# Mutating a minibinder against a DUF2815 domain-containing protein

Our target is a DUF2815 domain-containing protein, or one domain of it: MTSNVITPEFRAGFISVFKATSTKNDDGTMSAPKFSVRAAFPPNTDLSALKKEAEAAAQAKWGNNIPKSLRSPFRLNEELDKPVQGIGDDWTIMTFSANEDRRPGIVDATLQDIIDSTQAYSGAWFRCQVRAYAYEAKGNKGVAFGLQNVQKLRDDDPIGGGNMPASKAFEPAGEPSSGKTAGSIFG

We start from this 86-residue minibinder: NNMTKREQLELTDMKLESMLMSIYGMLEDLDEMEEMLAGVSPKAVAQIQKMKARLKAMMTDVEKMLDIVEEALKEVKKEEAEEANQ

Structure prediction before any mutation:
Amino acid sequence: MTSNVITPEFRAGFISVFKATSTKNDDGTMSAPKFSVRAAFPPNTDLSALKKEAEAAAQAKWGNNIPKSLRSPFRLNEELDKPVQGIGDDWTIMTFSANEDRRPGIVDATLQDIIDSTQAYSGAWFRCQVRAYAYEAKGNKGVAFGLQNVQKLRDDDPIGGGNMPASKAFEPAGEPSSGKTAGSIFG
Amino acid sequence: NNMTKREQLELTDMKLESMLMSIYGMLEDLDEMEEMLAGVSPKAVAQIQKMKARLKAMMTDVEKMLDIVEEALKEVKKEEAEEANQ
Repeated sequence: MTSNVITPEFRAGFISVFKATSTKNDDGTMSAPKFSVRAAFPPNTDLSALKKEAEAAAQAKWGNNIPKSLRSPFRLNEELDKPVQGIGDDWTIMTFSANEDRRPGIVDATLQDIIDSTQAYSGAWFRCQVRAYAYEAKGNKGVAFGLQNVQKLRDDDPIGGGNMPASKAFEPAGEPSSGKTAGSIFG
Repeated sequence: NNMTKREQLELTDMKLESMLMSIYGMLEDLDEMEEMLAGVSPKAVAQIQKMKARLKAMMTDVEKMLDIVEEALKEVKKEEAEEANQ
């Protein structure tokens, strides 16, 4: 039996949690519409809790007869057919997905709901509540992680041409009490 | 209905993938219910366990359907490639 796990923090290489989208599978077919997050974990991130859950999922499906060749949900960026731009070769890439009928919750660092979809962009930092499951179809046997909830932790430079949210592109206008503490943006 | 064979199979593949993910979500709901009802209703827990077993069997059936559709798609793509070479 697997359980829910909270991931370490990661930088999103792709994130679509307000709109279910279809993407192209390896075999050229289009995926079911889903909410998804492509997580990029820095080198040396402790992934042991996620690995434990992946192993539990494999154990639950195959018992003591786990296949010798198993598609891993843990991939180095350099191993991908299309590496995530702006992410190091030795970062670990994972994908978390939820079916269109199970929209994940998304909150900010203070646990307030995020309503503005532009806040969830590639390059920002998150952690997720996820759950491992094993699959066997189309000649592939492996483990994947279902997405249950998302927490945005902080902003960073956008990746892959994504835009920073409008709220981060500008300083507040006409903010007299806080303006005195900010230096000149031209000096 | 004016879909080609390939389009029919591709749509079926998409629906099967969605079904698989939905079944997994139902299994998660049943796990939560089982935990909540532990020590509350042994009859409910026993029934939940039966429902989980049936859903896992259905997941296997859906996975088999995905294999069948994949094989059918390979045949259709082969036919299309032969027609394109004429």

Let's look at the site. The binder's first helix lies across target strands and loops, from Thr29 and Ala32 past Asn99 to Arg102 and Arg131. Its second helix meets target Lys61 and the stretch from Glu136 to Lys138. Every structure and every effect of a mutation here is computed rather than measured.

## p.Met14Ile + p.Glu17His + p.Met21His + p.Lys77Arg

Binder Met14 rests on target Ala32 and Pro33, and Glu17 bonds to target Asn25, Ala32 and Lys138. Binder Met21 nestles among target Lys34, Ser97, Ala98 and Asn99, while Lys77 grazes target Asp27.

This mutant's predicted grip loosens drastically, so we keep the starting design. No reliable binding arrangement emerges, and we cannot single out one mutation.

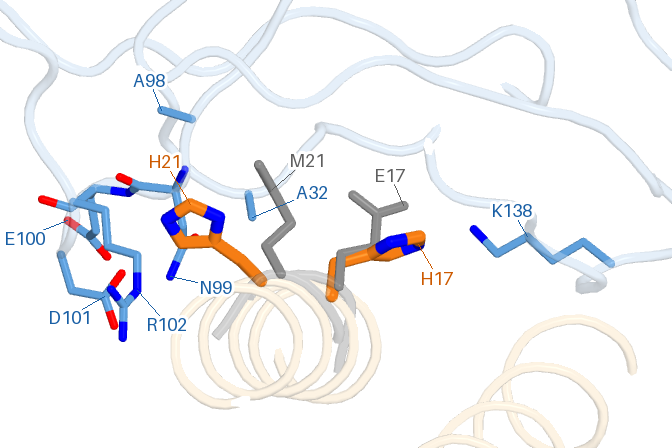
Here p.Met21His + p.Glu17His is laid onto the earlier pose near target Ala32, Asn99 and Lys138, with old side chains gray, new ones orange and target residues blue. Each close-up shows one of several predicted models, with close polar atoms joined by dashes; a bond that most other predictions lack is treated as absent in the text.

## p.Glu70Phe

On the binder's second helix, Glu70 lies against target Lys138.

The predicted effect of phenylalanine is stronger binding, making this the best design so far. The ring retains that contact and also reaches target Asp27, probably because its broad surface can span both loops.

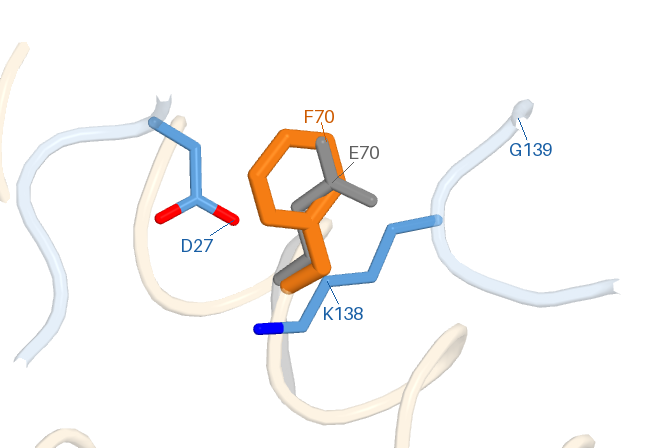
We see p.Glu70Phe beside target Asp27, Lys138 and Gly139.

## p.Lys77Arg

Further along that helix, binder Lys77 only brushes target Asp27.

The prediction flags arginine as possibly neutral for affinity, and lysine stays. Arginine hydrogen-bonds to the Asp27 backbone, while binder Asp31 loses its packing against target Arg131. The two changes may offset each other.

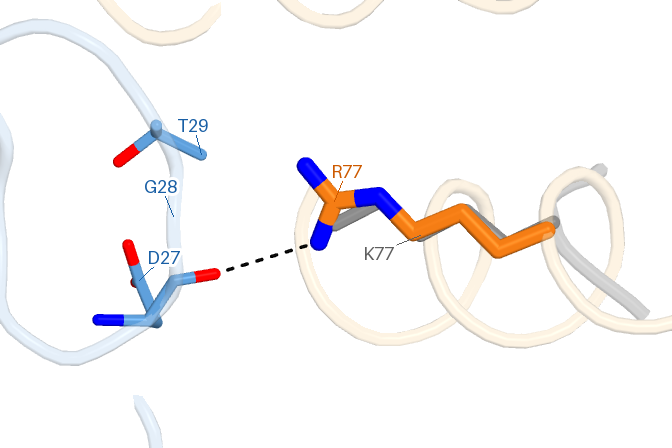
This is p.Lys77Arg near target Asp27, Gly28 and Thr29.

## p.Glu28Gln + p.Glu32Asp + p.Leu66Trp

Binder Glu28 touches target Arg131 and hydrogen-bonds to Gln148. Binder Glu32 skims target Asn4, and Leu66 sits against target Ala137 and Lys138.

Introduced together, these mutations are a predicted improvement for binding, and all carry forward. Gln28 keeps only the Arg131 contact, Asp32 forms a salt bridge with that arginine, and Trp66 inherits leucine's partners. Binder Glu17 also gains a salt bridge to target Lys34. Better charge pairing is a plausible reason, though this mutant isolates no single cause.

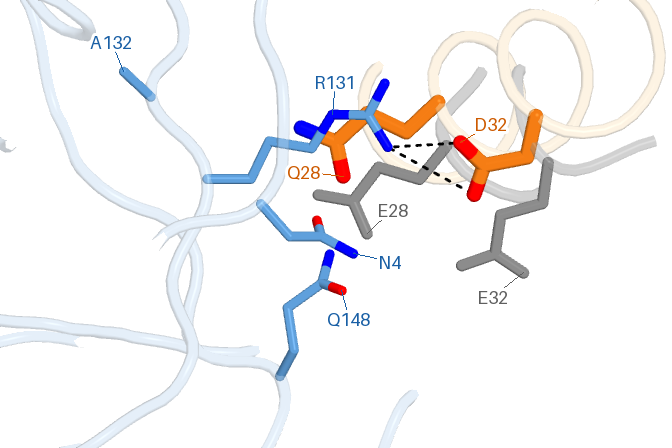
We see p.Glu28Gln + p.Glu32Asp with target Asn4, Arg131 and Gln148.

## p.Asp13Tyr

Back on the first helix, binder Asp13 makes a salt bridge with target Lys138.

The tyrosine mutant is computed to engage the target less strongly than the best design so far, and we set it aside. Tyr13 leans on target Thr29 and Lys138 and hydrogen-bonds to the lysine. Apparently that does not repay the lost charge pair here.

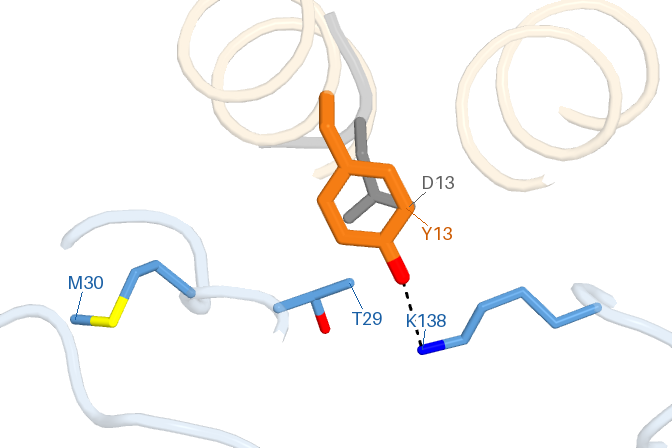
Here is p.Asp13Tyr beside target Thr29, Met30 and Lys138.

## p.Asp13Tyr + p.Tyr24Ile + p.Ala57Pro + p.Asp67Thr

Binder Asp13 again starts paired with target Lys138, whose backbone hydrogen-bonds to binder Asp67. Binder Tyr24 contacts target Tyr133 and the Ala134 backbone; binder Ala57 has no regular partner.

The modelled grip tightens, and we keep all four mutations. Tyr13 repeats its contacts, Ile24 retains Tyr133, and Pro57 stays out of the interface. Thr67 preserves the backbone bond while pressing against Lys138, and binder Glu63 gains a bond to the target's Glu136 backbone. Since tyrosine alone fares worse, its companions presumably either outweigh it or change its setting.

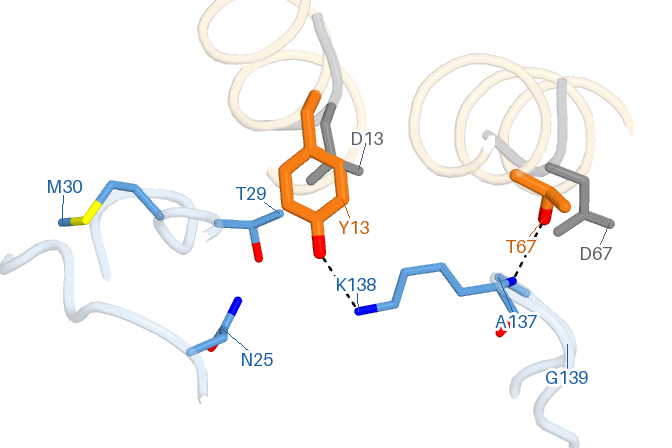
We see p.Asp13Tyr + p.Asp67Thr around target Thr29, Ala137 and Lys138.

## p.Tyr13Thr + p.Ser18Val + p.Met21Ser

Binder Tyr13 touches target Thr29 and Lys138, and the backbone of Ser18 bonds to target Asn99. Binder Met21 fills the space by target Lys34 and Ser97 through Asn99.

The expected effect is weaker binding, so none is kept. Thr13 has no lasting contact, Val18 merely grazes the target, and Ser21 reaches only Asn99. Bonds to target Asp101 and Arg102 also disappear. Shrinking two large side chains probably costs packing, but we cannot divide the blame.

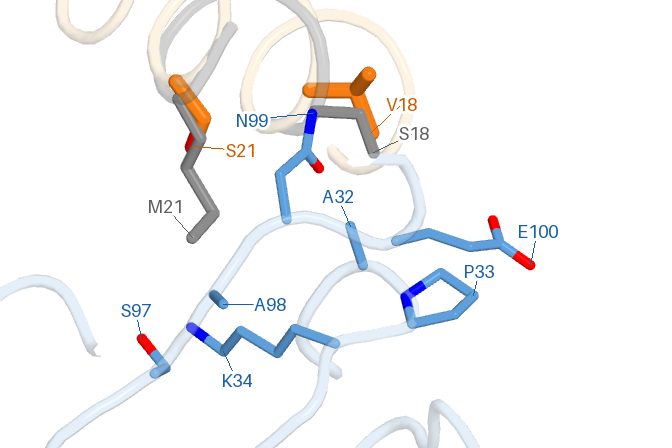
This is p.Met21Ser + p.Ser18Val facing target Ala32, Lys34, Ser97 and Asn99.

## p.Glu17Met

Binder Glu17 sits against target Ala32, hydrogen-bonds to its backbone and pairs with target Lys34.

Methionine is flagged for a large predicted affinity loss, and glutamate stays. Met17 touches target Ser31 and Ala32 but makes neither polar interaction, and binder Met21 loses contact with Lys34. This spot seems to need the carboxylate.

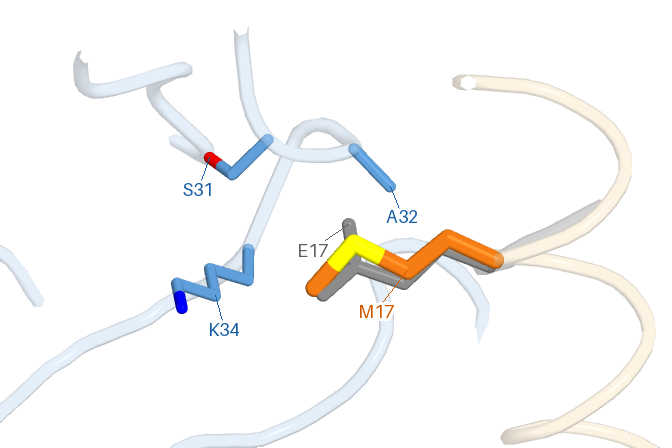
Here p.Glu17Met appears with target Ser31, Ala32 and Lys34.

## p.Glu10Asp

Early in the first helix, binder Glu10 has no persistent target contact.

In this binder, aspartate is a neutral change for predicted binding, and we leave it behind. Asp10 finds no partner either, which likely explains the tie.

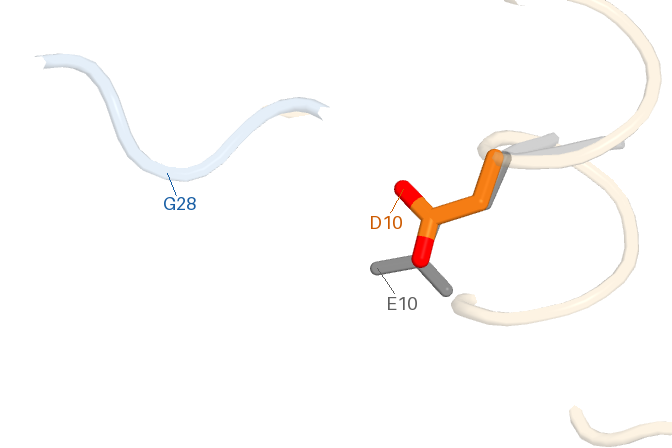
We see p.Glu10Asp near target Gly28.

## p.Glu10Gln

Now the same unpartnered binder Glu10 trades its acid for an amide.

This mutant is predicted to engage the target more strongly than the best design so far, and replaces it. Gln10 settles against target Thr29 and Met30 and hydrogen-bonds to the Met30 backbone. An uncharged group that can both donate and accept hydrogen bonds may suit this loop. Binder Phe70 also reaches Thr29, but does so with Asp10 too, without benefit.

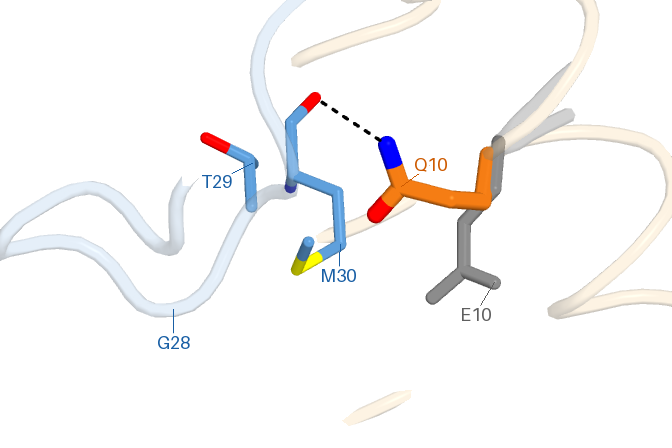
This is p.Glu10Gln beside target Gly28, Thr29 and Met30.

## p.Glu35Lys

Late in the first helix, binder Glu35 makes no regular contact with the target.

With the charge reversed, the computed grip neither tightens nor loosens, and glutamate remains. Lys35 is equally unengaged, probably too distant to matter.

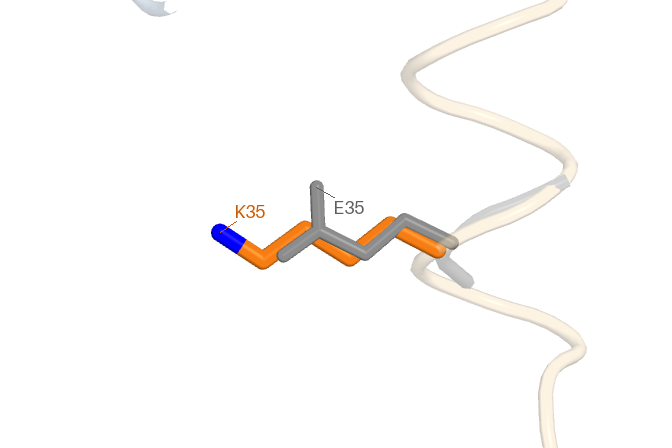
Here is p.Glu35Lys, with no target residue close enough to draw.

## p.Gln10Arg

Binder Gln10 lies along target Thr29 and Met30, bonded to the latter's backbone.

The likely effect of arginine, as modelled, is weaker binding, so glutamine stays. Arg10 only brushes Met30, and the hydrogen bond is gone. The longer, charged side chain seems a poor fit for this loop.

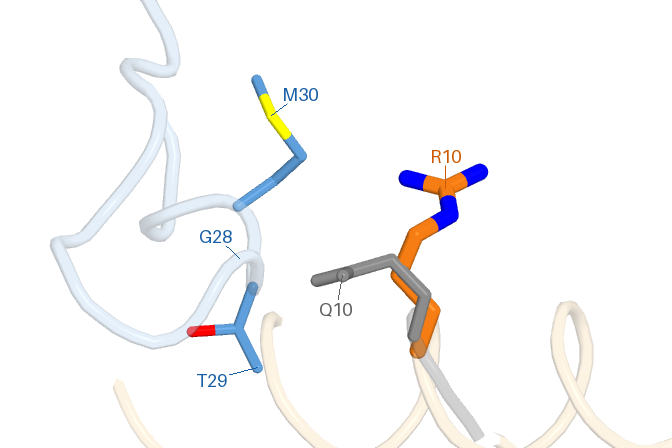
We see p.Gln10Arg with target Gly28, Thr29 and Met30.

## p.Phe70Val

Binder Phe70 now spans target Asp27, Thr29 and Lys138.

The prediction flags valine for a possible affinity loss, and we retain phenylalanine. Val70 touches only Lys138, as the original glutamate does. That suggests reach matters here, beyond simply being hydrophobic.

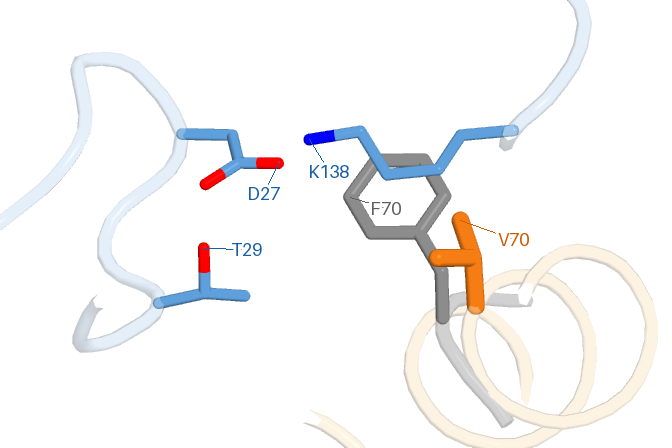
Here p.Phe70Val faces target Asp27, Thr29 and Lys138.

## p.Gln10Met + p.Met14Gln + p.Lys52Trp + p.Glu63Tyr

Binder Gln10 contacts target Thr29 and Met30, Met14 covers target Met30 and Ala32, and Lys52 has no consistent partner. Binder Glu63 pairs with target Lys61 and lies against Glu136 and Ala137.

Introduced together, these mutations are a severe setback for predicted binding, and all are dropped. There is no trustworthy complex to inspect. Removing the polar groups of Gln10 and Glu63 could contribute, but that is conjecture.

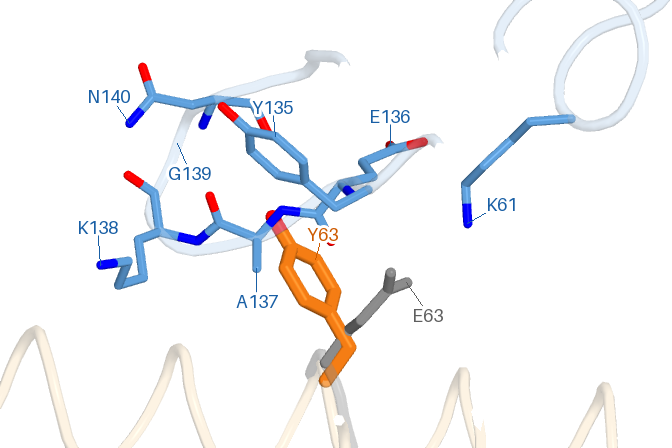
Here p.Glu63Tyr is laid onto the earlier pose near target Lys61, Glu136 and Ala137.

## p.Trp66Leu

Binder Trp66, resting on target Ala137 and Lys138, reverts to leucine.

This mutant is modelled to engage the target about as strongly as the best design so far, which keeps tryptophan. Leu66 makes no stable contact, so the ring's packing appears dispensable. The earlier gain therefore more likely comes from Gln28, Asp32 or both.

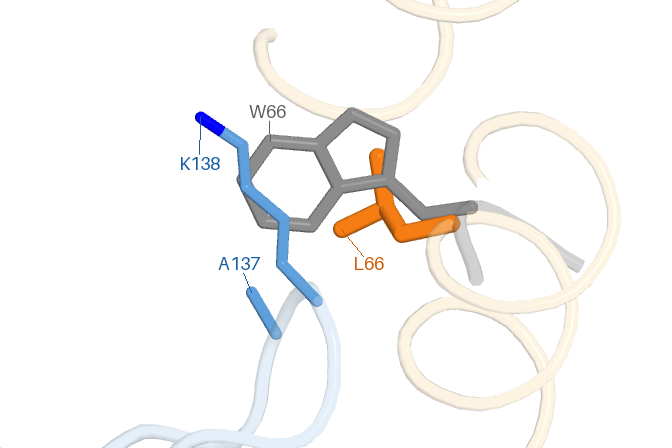
We see p.Trp66Leu beside target Ala137 and Lys138.

## p.Glu17Ile

We return to binder Glu17, bonded to the target's Ala32 backbone and to Lys34.

With isoleucine, the predicted grip loosens sharply, and glutamate stays. Ile17 touches Ala32 without either bond, and binder Gln10 and Met14 lose contacts too. As with methionine, hydrophobic contact seems unable to replace the carboxylate.

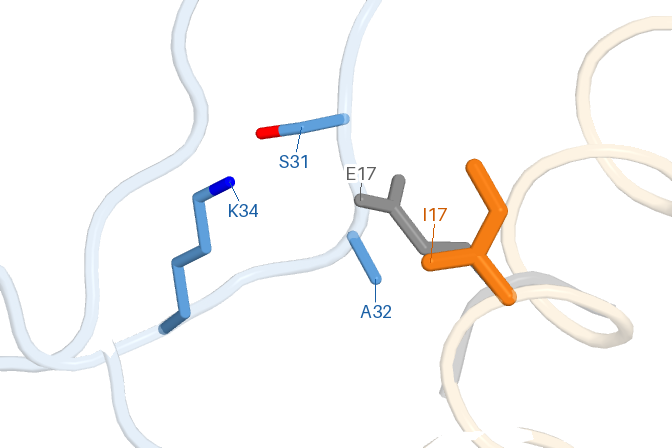
This is p.Glu17Ile near target Ser31, Ala32 and Lys34.

## What this target wants

The best design overall is the p.Glu10Gln mutant, predicted to bind far better than the start: NNMTKREQLQLTYMKLESMLMSIIGMLQDLDDMEEMLAGVSPKAVAQIQKMKARLKPMMTDVEKMWTIVFEALKEVKKEEAEEANQ

It carries p.Glu10Gln + p.Asp13Tyr + p.Tyr24Ile + p.Glu28Gln + p.Glu32Asp + p.Ala57Pro + p.Leu66Trp + p.Asp67Thr + p.Glu70Phe.

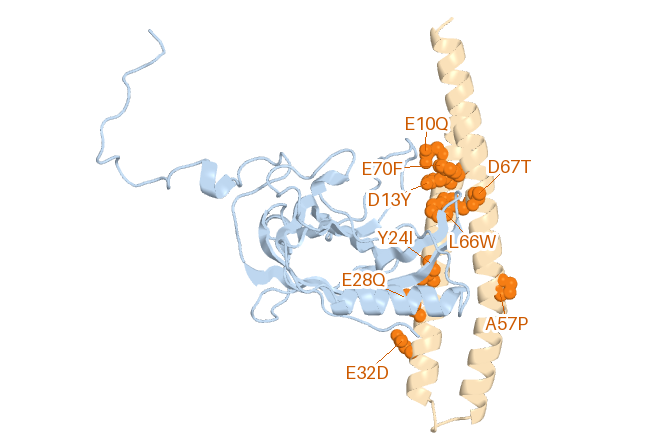
The whole final complex shows the target in pale blue and the binder in pale orange, with changed side chains as orange spheres.

So what do the predictions favor? The clearest preferences on the binder are glutamate at 17 for target Lys34 and the Ala32 backbone, a neutral amide at 10 for the target's Met30 backbone, and a broad ring at 70 spanning two target loops.

With less direct support, they favor a long hydrophobic side chain at binder position 21, and acids at 29, 32 and 63 facing target Arg102, Arg131 and Lys61, respectively. Binder Tyr13 is favored only alongside its companion mutations, while positions 35, 66 and 77 tolerate the changes tried.

They disfavor hydrophobic replacements at 17, arginine at 10 and a small side chain at 70. Above all, they discourage giving up a well-placed salt bridge for packing alone.